# Minibinder design review: an Rrf2 family transcriptional regulator

The target was an Rrf2 family transcriptional regulator from Bacteroidota, possibly a single domain of it.

Target sequence: MLSQKCKYAIRAILHLATHTGTNEKKNIKVLAGELKIPTPYLGKILQGLVPKNIISSIKGPNGGFFMTEKNLKTPLITIVEAIDGLSFFETCGLGLEECSDTHPCPIHNDFKKIRTFYQNLLVKKTIGKFSVEIKDKEWSLVR

Starting binder sequence: DNGGYYRWEIERYPNGRVRIIVWYYYRGREYREEYDLEYDPDDFNGDEEKLRNFLDATAEWYAEQLAKEVQ

The two are predicted to dock like this:
């Protein structure tokens, strides 16, 4: 399950990619207001992702956050790895440490299919590709 | 701002879990909201002052949003 930090990160990045042009910066207060996420919280999240090349920023009074063409090619799984790590995709659905293909828990095979499908979704979708889908279908990342 | 004021309380729990409680008083009425928040303790490297400032700024943001919704 994705952490609150990870959920907000994905929402913010996809929102930015959907509503701004490539290399078009947006001020953090404006972005946070649009997403209804606390500005200090969102700022902390996005600043932590800049060194990981997931999102870009410009410092200074006219600064902000933006998506480059390289950022847009990033798979969604990279955001999850950066914030939460990938252990969820290897974890037993019932929390049994010895759960495996050779010593399955009652839901092992079904839960493995669910995790594999979810992981493949995050691997196959890039920020840019998913943002196009969101725009075309007029979906919302804000309540 | 005319006739309104707010305050908040921050309850901290293990593993970076926080509850922020906001009160807003406007024209004789009390409005109260609670928000659950998770922060990454590693983002602060044990600097309690930075953490406190971060949580206070976050709580203030929530209070401002509540004030806007009421008005």
């Amino acid at each position: 399950m994705l952490s609150q930090k990870c959920k907000y990160a994905i929402r913010a990045i996809l929102h930015l990619a959907t509503h701004t042009g490539t290399n078009e910066k947006k001020n953090i207060k404006v972005l946070a207001g649009e997403l209804k996420i606390p500005t200090p919280y969102l700022g902390k999240i996005l600043q932590g992702l800049v060194p990981k090349n997931i999102i870009s920023s410009i410092k200074g009074p006219n600064g902000g956050f933006f998506m480059t063409e390289k950022n847009l090619k990033t798979p969604l799984i990279t955001i999850v790895e950066a914030i939460d790590g990938l252990s969820f995709f290897e974890t037993c659905g019932l929390g049994l440490e010895e759960c495996s293909d050779t010593h399955p828990c009652p839901i092992h095979n079904d839960f493995k299919k669910i995790r594999t499908f979810y992981q493949n979704l995050l691997v196959k979708k890039t920020i840019g590709k998913f943002s196009v889908e969101i725009k075309d279908k007029e979906w919302s990342l804000v309540r | 701002d005319n006739g309104g004021y707010y305050r908040w309380e921050i309850e901290r729990y293990p593993n970076g879990r926080v509850r922020i409680i906001v009160w807003y008083y406007y024209r004789g009425r009390e409005y109260r909201e609670e928000y659950d928040l998770e922060y990454d303790p590693d983002d602060f490297n044990g600097d309690e002052e930075k953490l406190r400032n971060f949580l206070d700024a976050t709580a203030e943001w929530y209070a401002e949003q509540l004030a806007k919704e009421v008005q």

All structures and binding outcomes described here were computed, and none was measured in a laboratory.

## 1. Binder positions 15, 58 and 65

The first variant changed Asn15 to Tyr, Thr58 to Asn and Gln65 to Met. The predicted effect was positive, and it became the running best. In the binder's helix, Thr58 had rested against target Pro38, whereas Asn58 lay against target Tyr41, perhaps because its flat amide suited an aromatic ring. Positions 15 and 65 had no lasting target contact before or after, but the gain could not be assigned to position 58 alone.

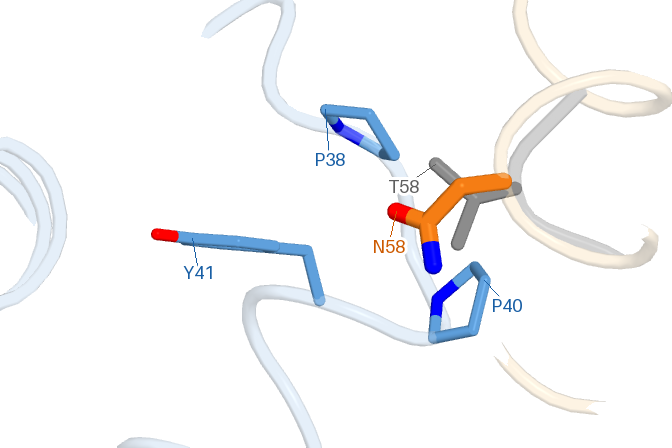
Thr58 to Asn is shown near target Pro38, Pro40 and Tyr41, with the old side chain in gray, the new one in orange and target residues in blue. The close-ups each come from a single predicted structure, whose polar contacts are dashed; some don't hold up in repeat predictions, and the text doesn't count them.

## 2. Binder positions 38 and 62

Changing Glu38 to Pro and Tyr62 to Leu was predicted to be harmless but no help, so the running best stayed. Glu38, on the binder's third strand, had hydrogen bonded to target Gln4 and Tyr41. Proline, which lacks a backbone NH, kept no steady contact. In the helix, Tyr62 had touched only target Pro38, while Leu62 also reached Pro40 and Tyr41. The binder sat in a different pose, where new packing may have offset the lost bonds.

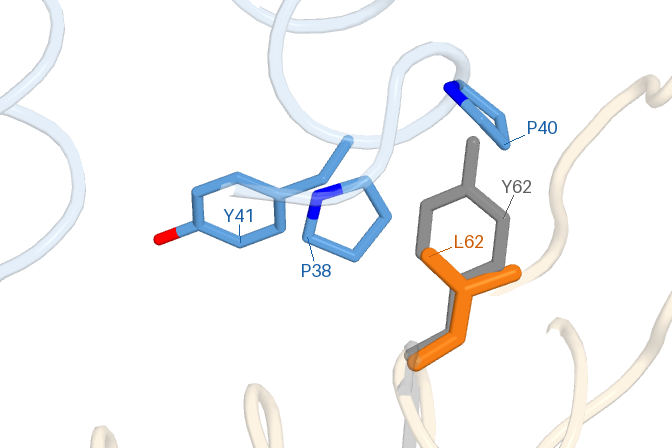
Tyr62 to Leu is shown with target Pro38, Pro40 and Tyr41, the old binder laid onto the new pose.

## 3. Binder positions 38 and 61

Glu38 to Ala with Trp61 to Phe was strongly disfavored by the calculation, which could not place the binder reliably. From the helix, Trp61 had covered the target from Lys36 to Pro40 and hydrogen bonded to Thr39. Phenylalanine has a smaller ring and no donor for such a bond. Since Glu38 had just been replaced without net cost, albeit in another pose, the tryptophan seemed the likelier loss.

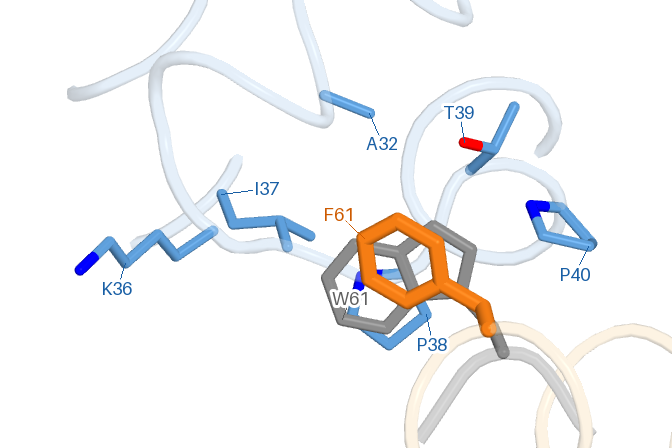
Trp61 to Phe is shown with target Ala32 and Lys36 through Pro40.

## 4. Binder positions 35, 56 and 58

For Tyr35 to Phe, Asp56 to Asn and Asn58 to Thr, the predicted effect was negative. The restored threonine left target Tyr41 and returned to target Pro38, and binder Phe54 picked up target Pro40. Neither position 35 nor 56 engaged the target steadily in either form. The result fitted a preference for asparagine at 58 without proving it.

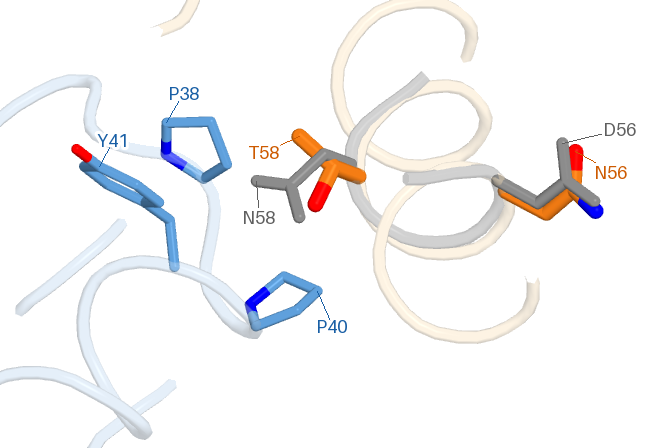
Asn58 to Thr and Asp56 to Asn are shown with target Pro38, Pro40 and Tyr41.

## 5. Binder positions 44 and 62

Phe44 to Met with Tyr62 to Lys was predicted to be very harmful, and no dependable complex emerged. Phe44, in a binder loop, had leaned on target Lys44, while Tyr62 had covered target Pro38. Aromatic rings pack well against proline and the hydrocarbon stem of lysine. Two flexible chains, one of them charged, probably made poorer surfaces.

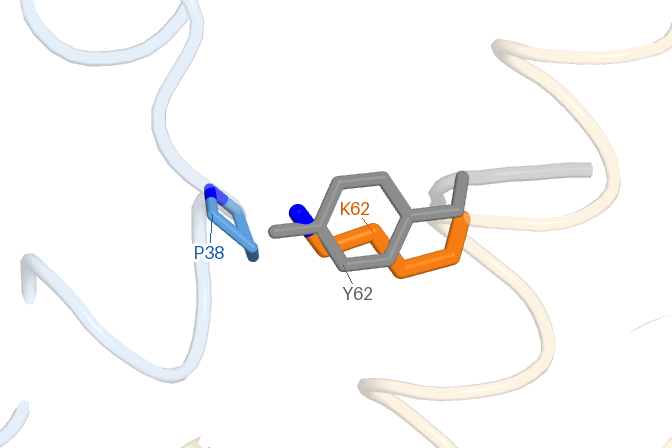
Tyr62 to Lys is shown beside target Pro38.

## 6. Binder positions 61 and 62

The calculation strongly disfavored Trp61 to Met with Tyr62 to Glu, leaving the binding mode uncertain. Both original rings had met target Pro38. Methionine lacked the breadth of tryptophan and its hydrogen bond to target Thr39, while glutamate brought a charge to a spot that had offered nonpolar packing. Either could have caused the decline.

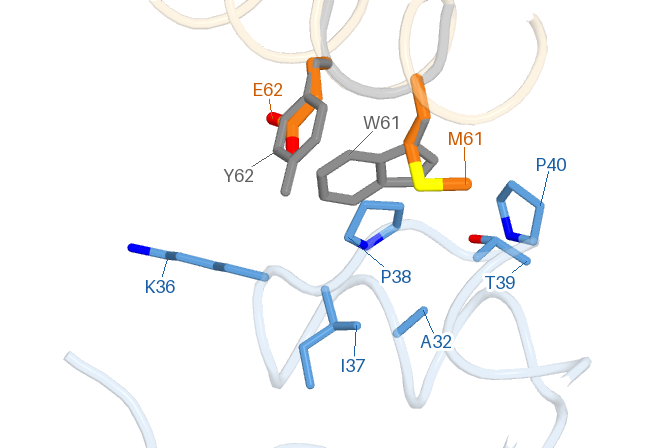
Trp61 to Met and Tyr62 to Glu are shown with target Ala32 and Lys36 through Pro40, the variant laid onto the earlier design's pose.

## 7. Binder positions 50 and 56

Lys50 to Glu with Asp56 to Asn was predicted to be helpful, and this variant became the running best. Lys50 in the binder's helix had held a positive charge close to target Lys44. Glu50 turned that unfavorable pairing into a salt bridge. This was the natural explanation, although Asn56, which still had no steady target contact, could have contributed indirectly.

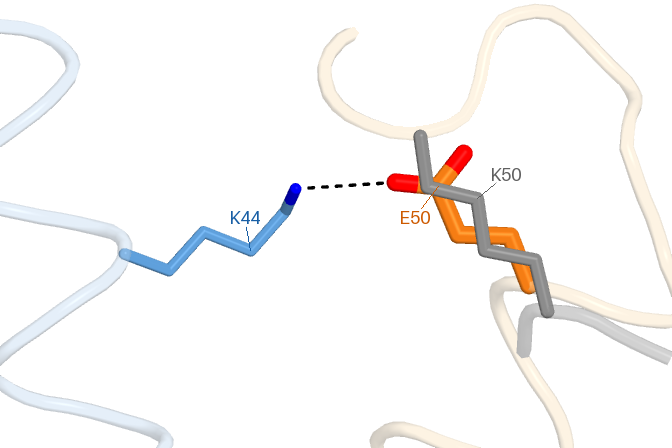
Lys50 to Glu is shown beside target Lys44.

## 8. Binder positions 36 and 54

With Asp36 to Ser and Phe54 to Leu, the predicted effect was sharply negative, and the binder had no reliable position. Asp36, on the third strand, had only grazed target Gln4. Phe54, in the helix, had packed against both Tyr41 and Lys44 of the target. Leucine kept the hydrophobic character but gave up the flat ring, which suggested that shape mattered here.

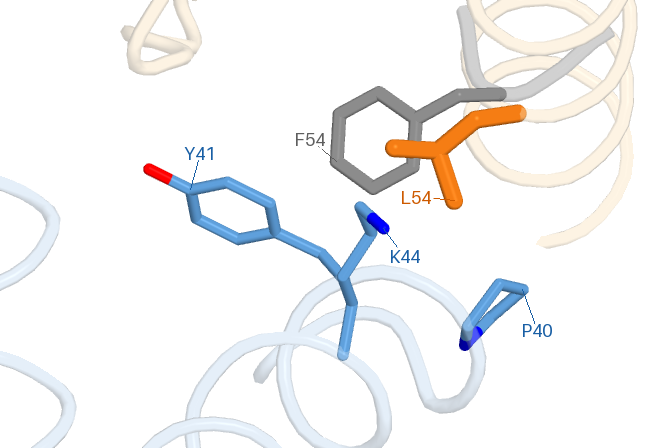
Phe54 to Leu is shown with target Pro40, Tyr41 and Lys44.

## 9. Binder positions 50, 54 and 58

Glu50 to Phe, Phe54 to Arg and Asn58 to Arg together were predicted to be severely harmful. No trustworthy pose remained. The variant removed the acidic partner of target Lys44 and replaced two residues that had packed on target Tyr41. It also added positive charge facing a lysine-bearing helix, so repulsion and lost packing were both plausible causes.

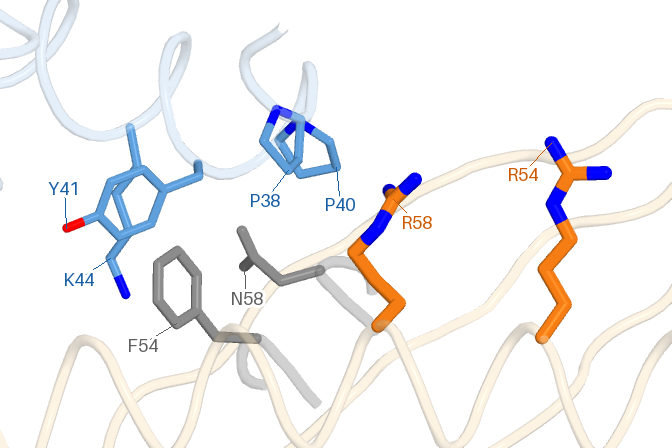
Asn58 to Arg and Phe54 to Arg are shown with target Pro38, Pro40, Tyr41 and Lys44.

## 10. Binder positions 16 and 52

Gly16 to Ala with Arg52 to Gln was favored by the calculation, and both were carried forward in the new running best. Neither the loop position 16 nor the helix position 52 had a steady target contact before or after, so contacts did not explain the gain. A less flexible loop or a lower positive charge might have helped.

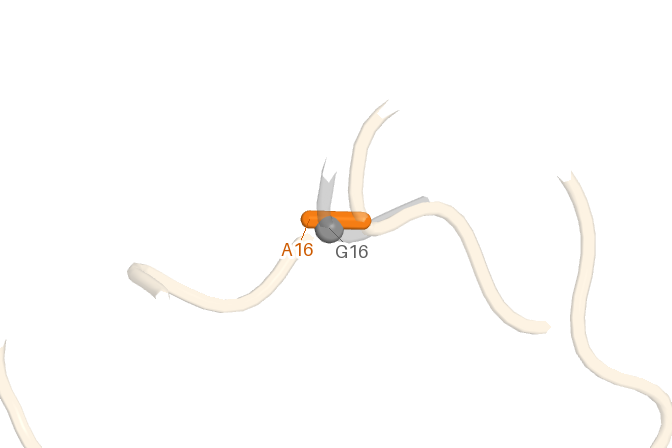
Gly16 to Ala is shown, with no target residue close enough to be drawn.

## 11. Binder positions 40 and 61

The predicted effect of Asp40 to His with Trp61 to Glu was strongly negative, with no convincing placement on the target. Asp40, in a binder loop, had formed a salt bridge with target Lys5, which a mostly neutral histidine would be unlikely to preserve. Glutamate, meanwhile, offered little of the surface that Trp61 had spread over target Lys36 through Pro40.

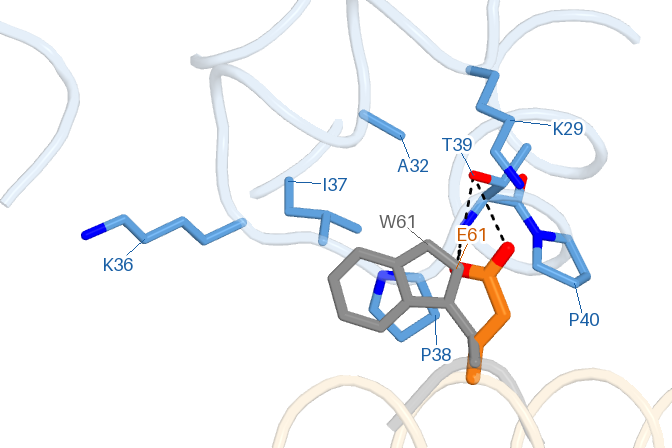
Trp61 to Glu is shown with target Lys29, Ala32 and Lys36 through Pro40.

## 12. Binder positions 54 and 61

Phe54 to Trp with Trp61 to Ile was heavily disfavored by the calculation, and the pose became uncertain. Both sites stayed hydrophobic, which was evidently not enough. Tryptophan may have been too bulky beside target Tyr41 and Lys44, while the short, branched isoleucine could neither match the reach of Trp61 nor hydrogen bond to target Thr39 through its side chain.

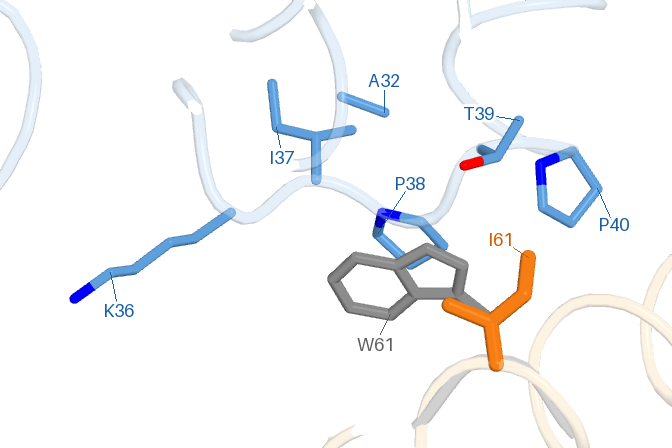
Trp61 to Ile is shown with target Ala32 and Lys36 through Pro40, the variant laid onto the earlier design's pose.

## 13. Binder positions 40 and 50

Changing Asp40 to Ser and Glu50 to Lys was predicted to be harmful. Ser40 hydrogen bonded to target Lys5 in place of the salt bridge, and Lys50 had no lasting contact where Glu50 had paired with target Lys44. Binder Asp36 gained a backbone hydrogen bond to target Gln4, but this apparently did not make up for the lost charge pairing.

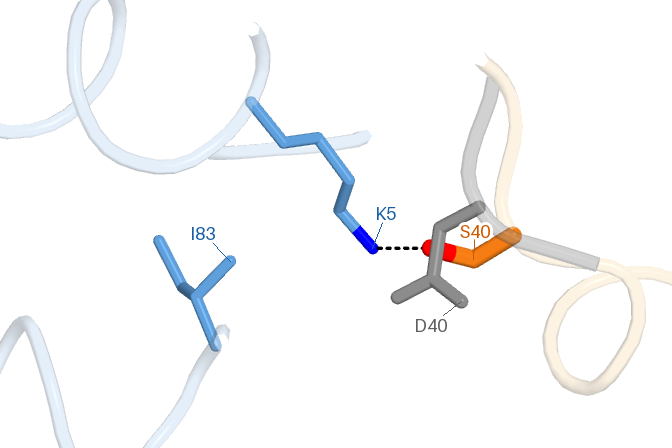
Asp40 to Ser is shown with target Lys5 and Ile83.

## 14. Binder positions 40 and 54

For Asp40 to Glu with Phe54 to Met, the predicted effect was markedly negative, and the complex could not be modelled with confidence. Glutamate kept the charge that had paired with target Lys5, though on a longer chain. Methionine removed the ring from target Tyr41 and Lys44. Since even serine at 40 had allowed a defined pose, position 54 was the stronger suspect.

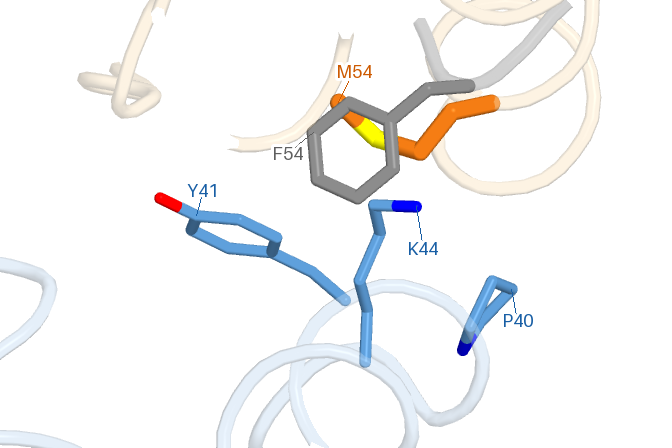
Phe54 to Met is shown with target Pro40, Tyr41 and Lys44.

## 15. Binder positions 37 and 38

Leu37 to Phe with Glu38 to Phe, both on the third strand, was predicted to be very harmful. Phe37 still packed on target Tyr41, and Phe38 kept the backbone hydrogen bonds to target Gln4 and Tyr41. However, the glutamate's packing on Gln4 and its bond to that residue's backbone disappeared, and binder Asn58 lost touch with Tyr41. Proline at 38 had given up more without net cost, so crowding by the new rings was a possible cause.

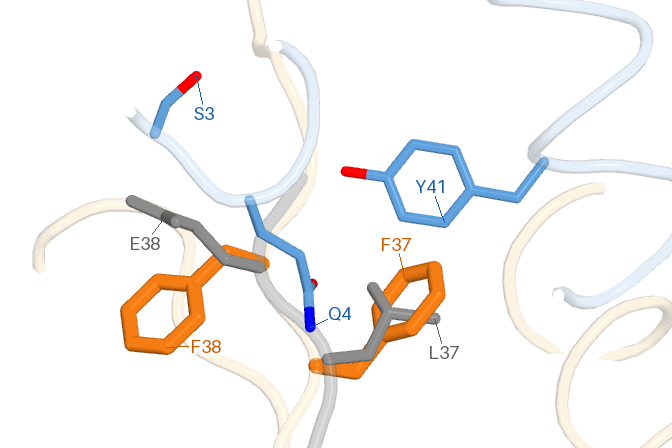
Glu38 to Phe and Leu37 to Phe are shown with target Ser3, Gln4 and Tyr41.

## 16. Binder positions 43, 44 and 54

The calculation strongly disfavored Asp43 to Ser, Phe44 to Leu and Phe54 to Tyr, and found no reliable binding mode. All three original residues had packed against target Lys44, and Asp43 in the loop had also formed a salt bridge with target Lys5. The variant removed a charge and a ring and added a hydroxyl at a packing site, and these effects could not be separated.

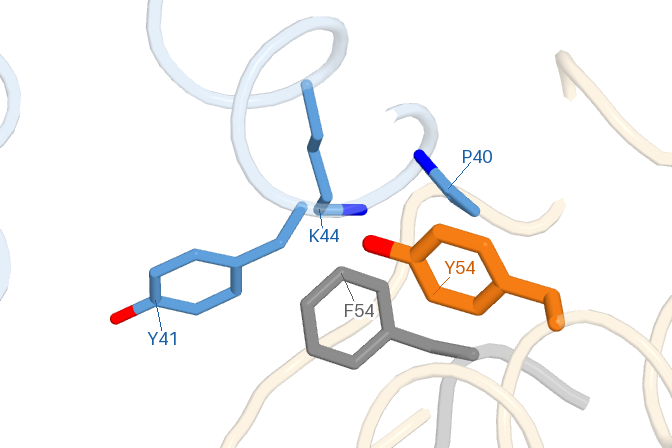
Phe54 to Tyr is shown with target Pro40, Tyr41 and Lys44.

## 17. Binder positions 35 and 58

Tyr35 to Lys with Asn58 to Thr had a negative predicted effect. In the running best, Asn58 touched both Pro38 and Tyr41 of the target, but threonine kept only Pro38. Target Pro40 lost its contact with binder Trp61 and gained one with binder Phe54. Position 35 again had no steady target contact. This echoed variant 4, although both returns to threonine came with a substitution at 35.

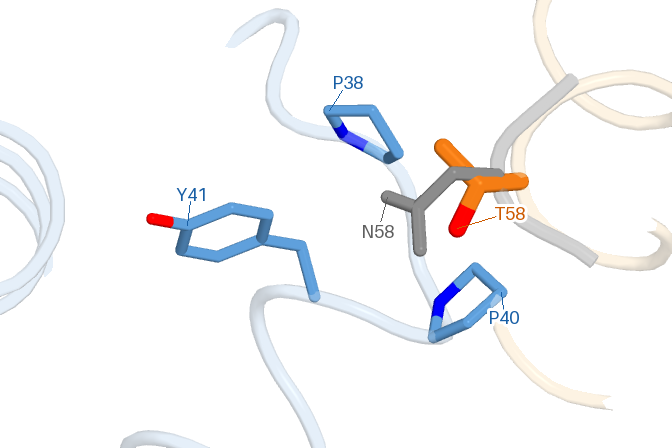
Asn58 to Thr is shown with target Pro38, Pro40 and Tyr41.

## The best design and what the predictions favored

The best design was variant 10, which was predicted to be far better than the start and had a confidently modelled interface. It carried Asn15 to Tyr, Gly16 to Ala, Lys50 to Glu, Arg52 to Gln, Asp56 to Asn, Thr58 to Asn and Gln65 to Met. Of these, only positions 50 and 58 contacted the target steadily.

Final binder sequence: DNGGYYRWEIERYPYARVRIIVWYYYRGREYREEYDLEYDPDDFNGDEEELQNFLNANAEWYAEMLAKEVQ

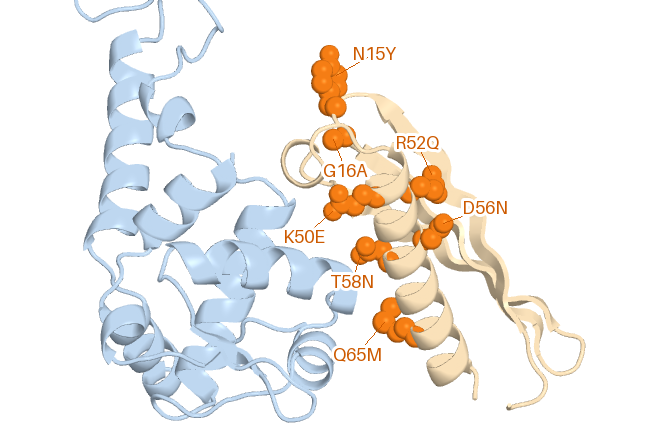
The whole final complex is shown with the target in pale blue, the binder in pale orange and the side chains that differ from the start as orange spheres.

No substitution was tested alone, so these preferences were inferred from recurring patterns. The predictions favored two aromatic anchors in the binder's helix: Trp61 across target Lys36 to Pro40, with a hydrogen bond to Thr39, and Phe54 against target Tyr41 and Lys44. Every variant that replaced either one lost a reliable pose, even when the replacement was aromatic.

Around these anchors, the favored design used binder Leu37 on target Tyr41, Phe44 on target Lys44, Ala57 on target Pro40, and Asn58 between target Pro38 and Tyr41. Binder position 62 appeared to need a ring or nonpolar chain against target Pro38, with leucine tolerated alongside proline at binder position 38 in a different pose.

The predictions also favored acidic partners for the target's lysines, with binder Asp40 and Asp43 facing Lys5 and Glu50 facing Lys44, while binder Glu38 hydrogen bonded to target Gln4 and Tyr41. They argued against removing those salt bridges, placing positive charge near target Lys44, putting charged residues at binder positions 61 or 62, or installing bulky rings at both 37 and 38.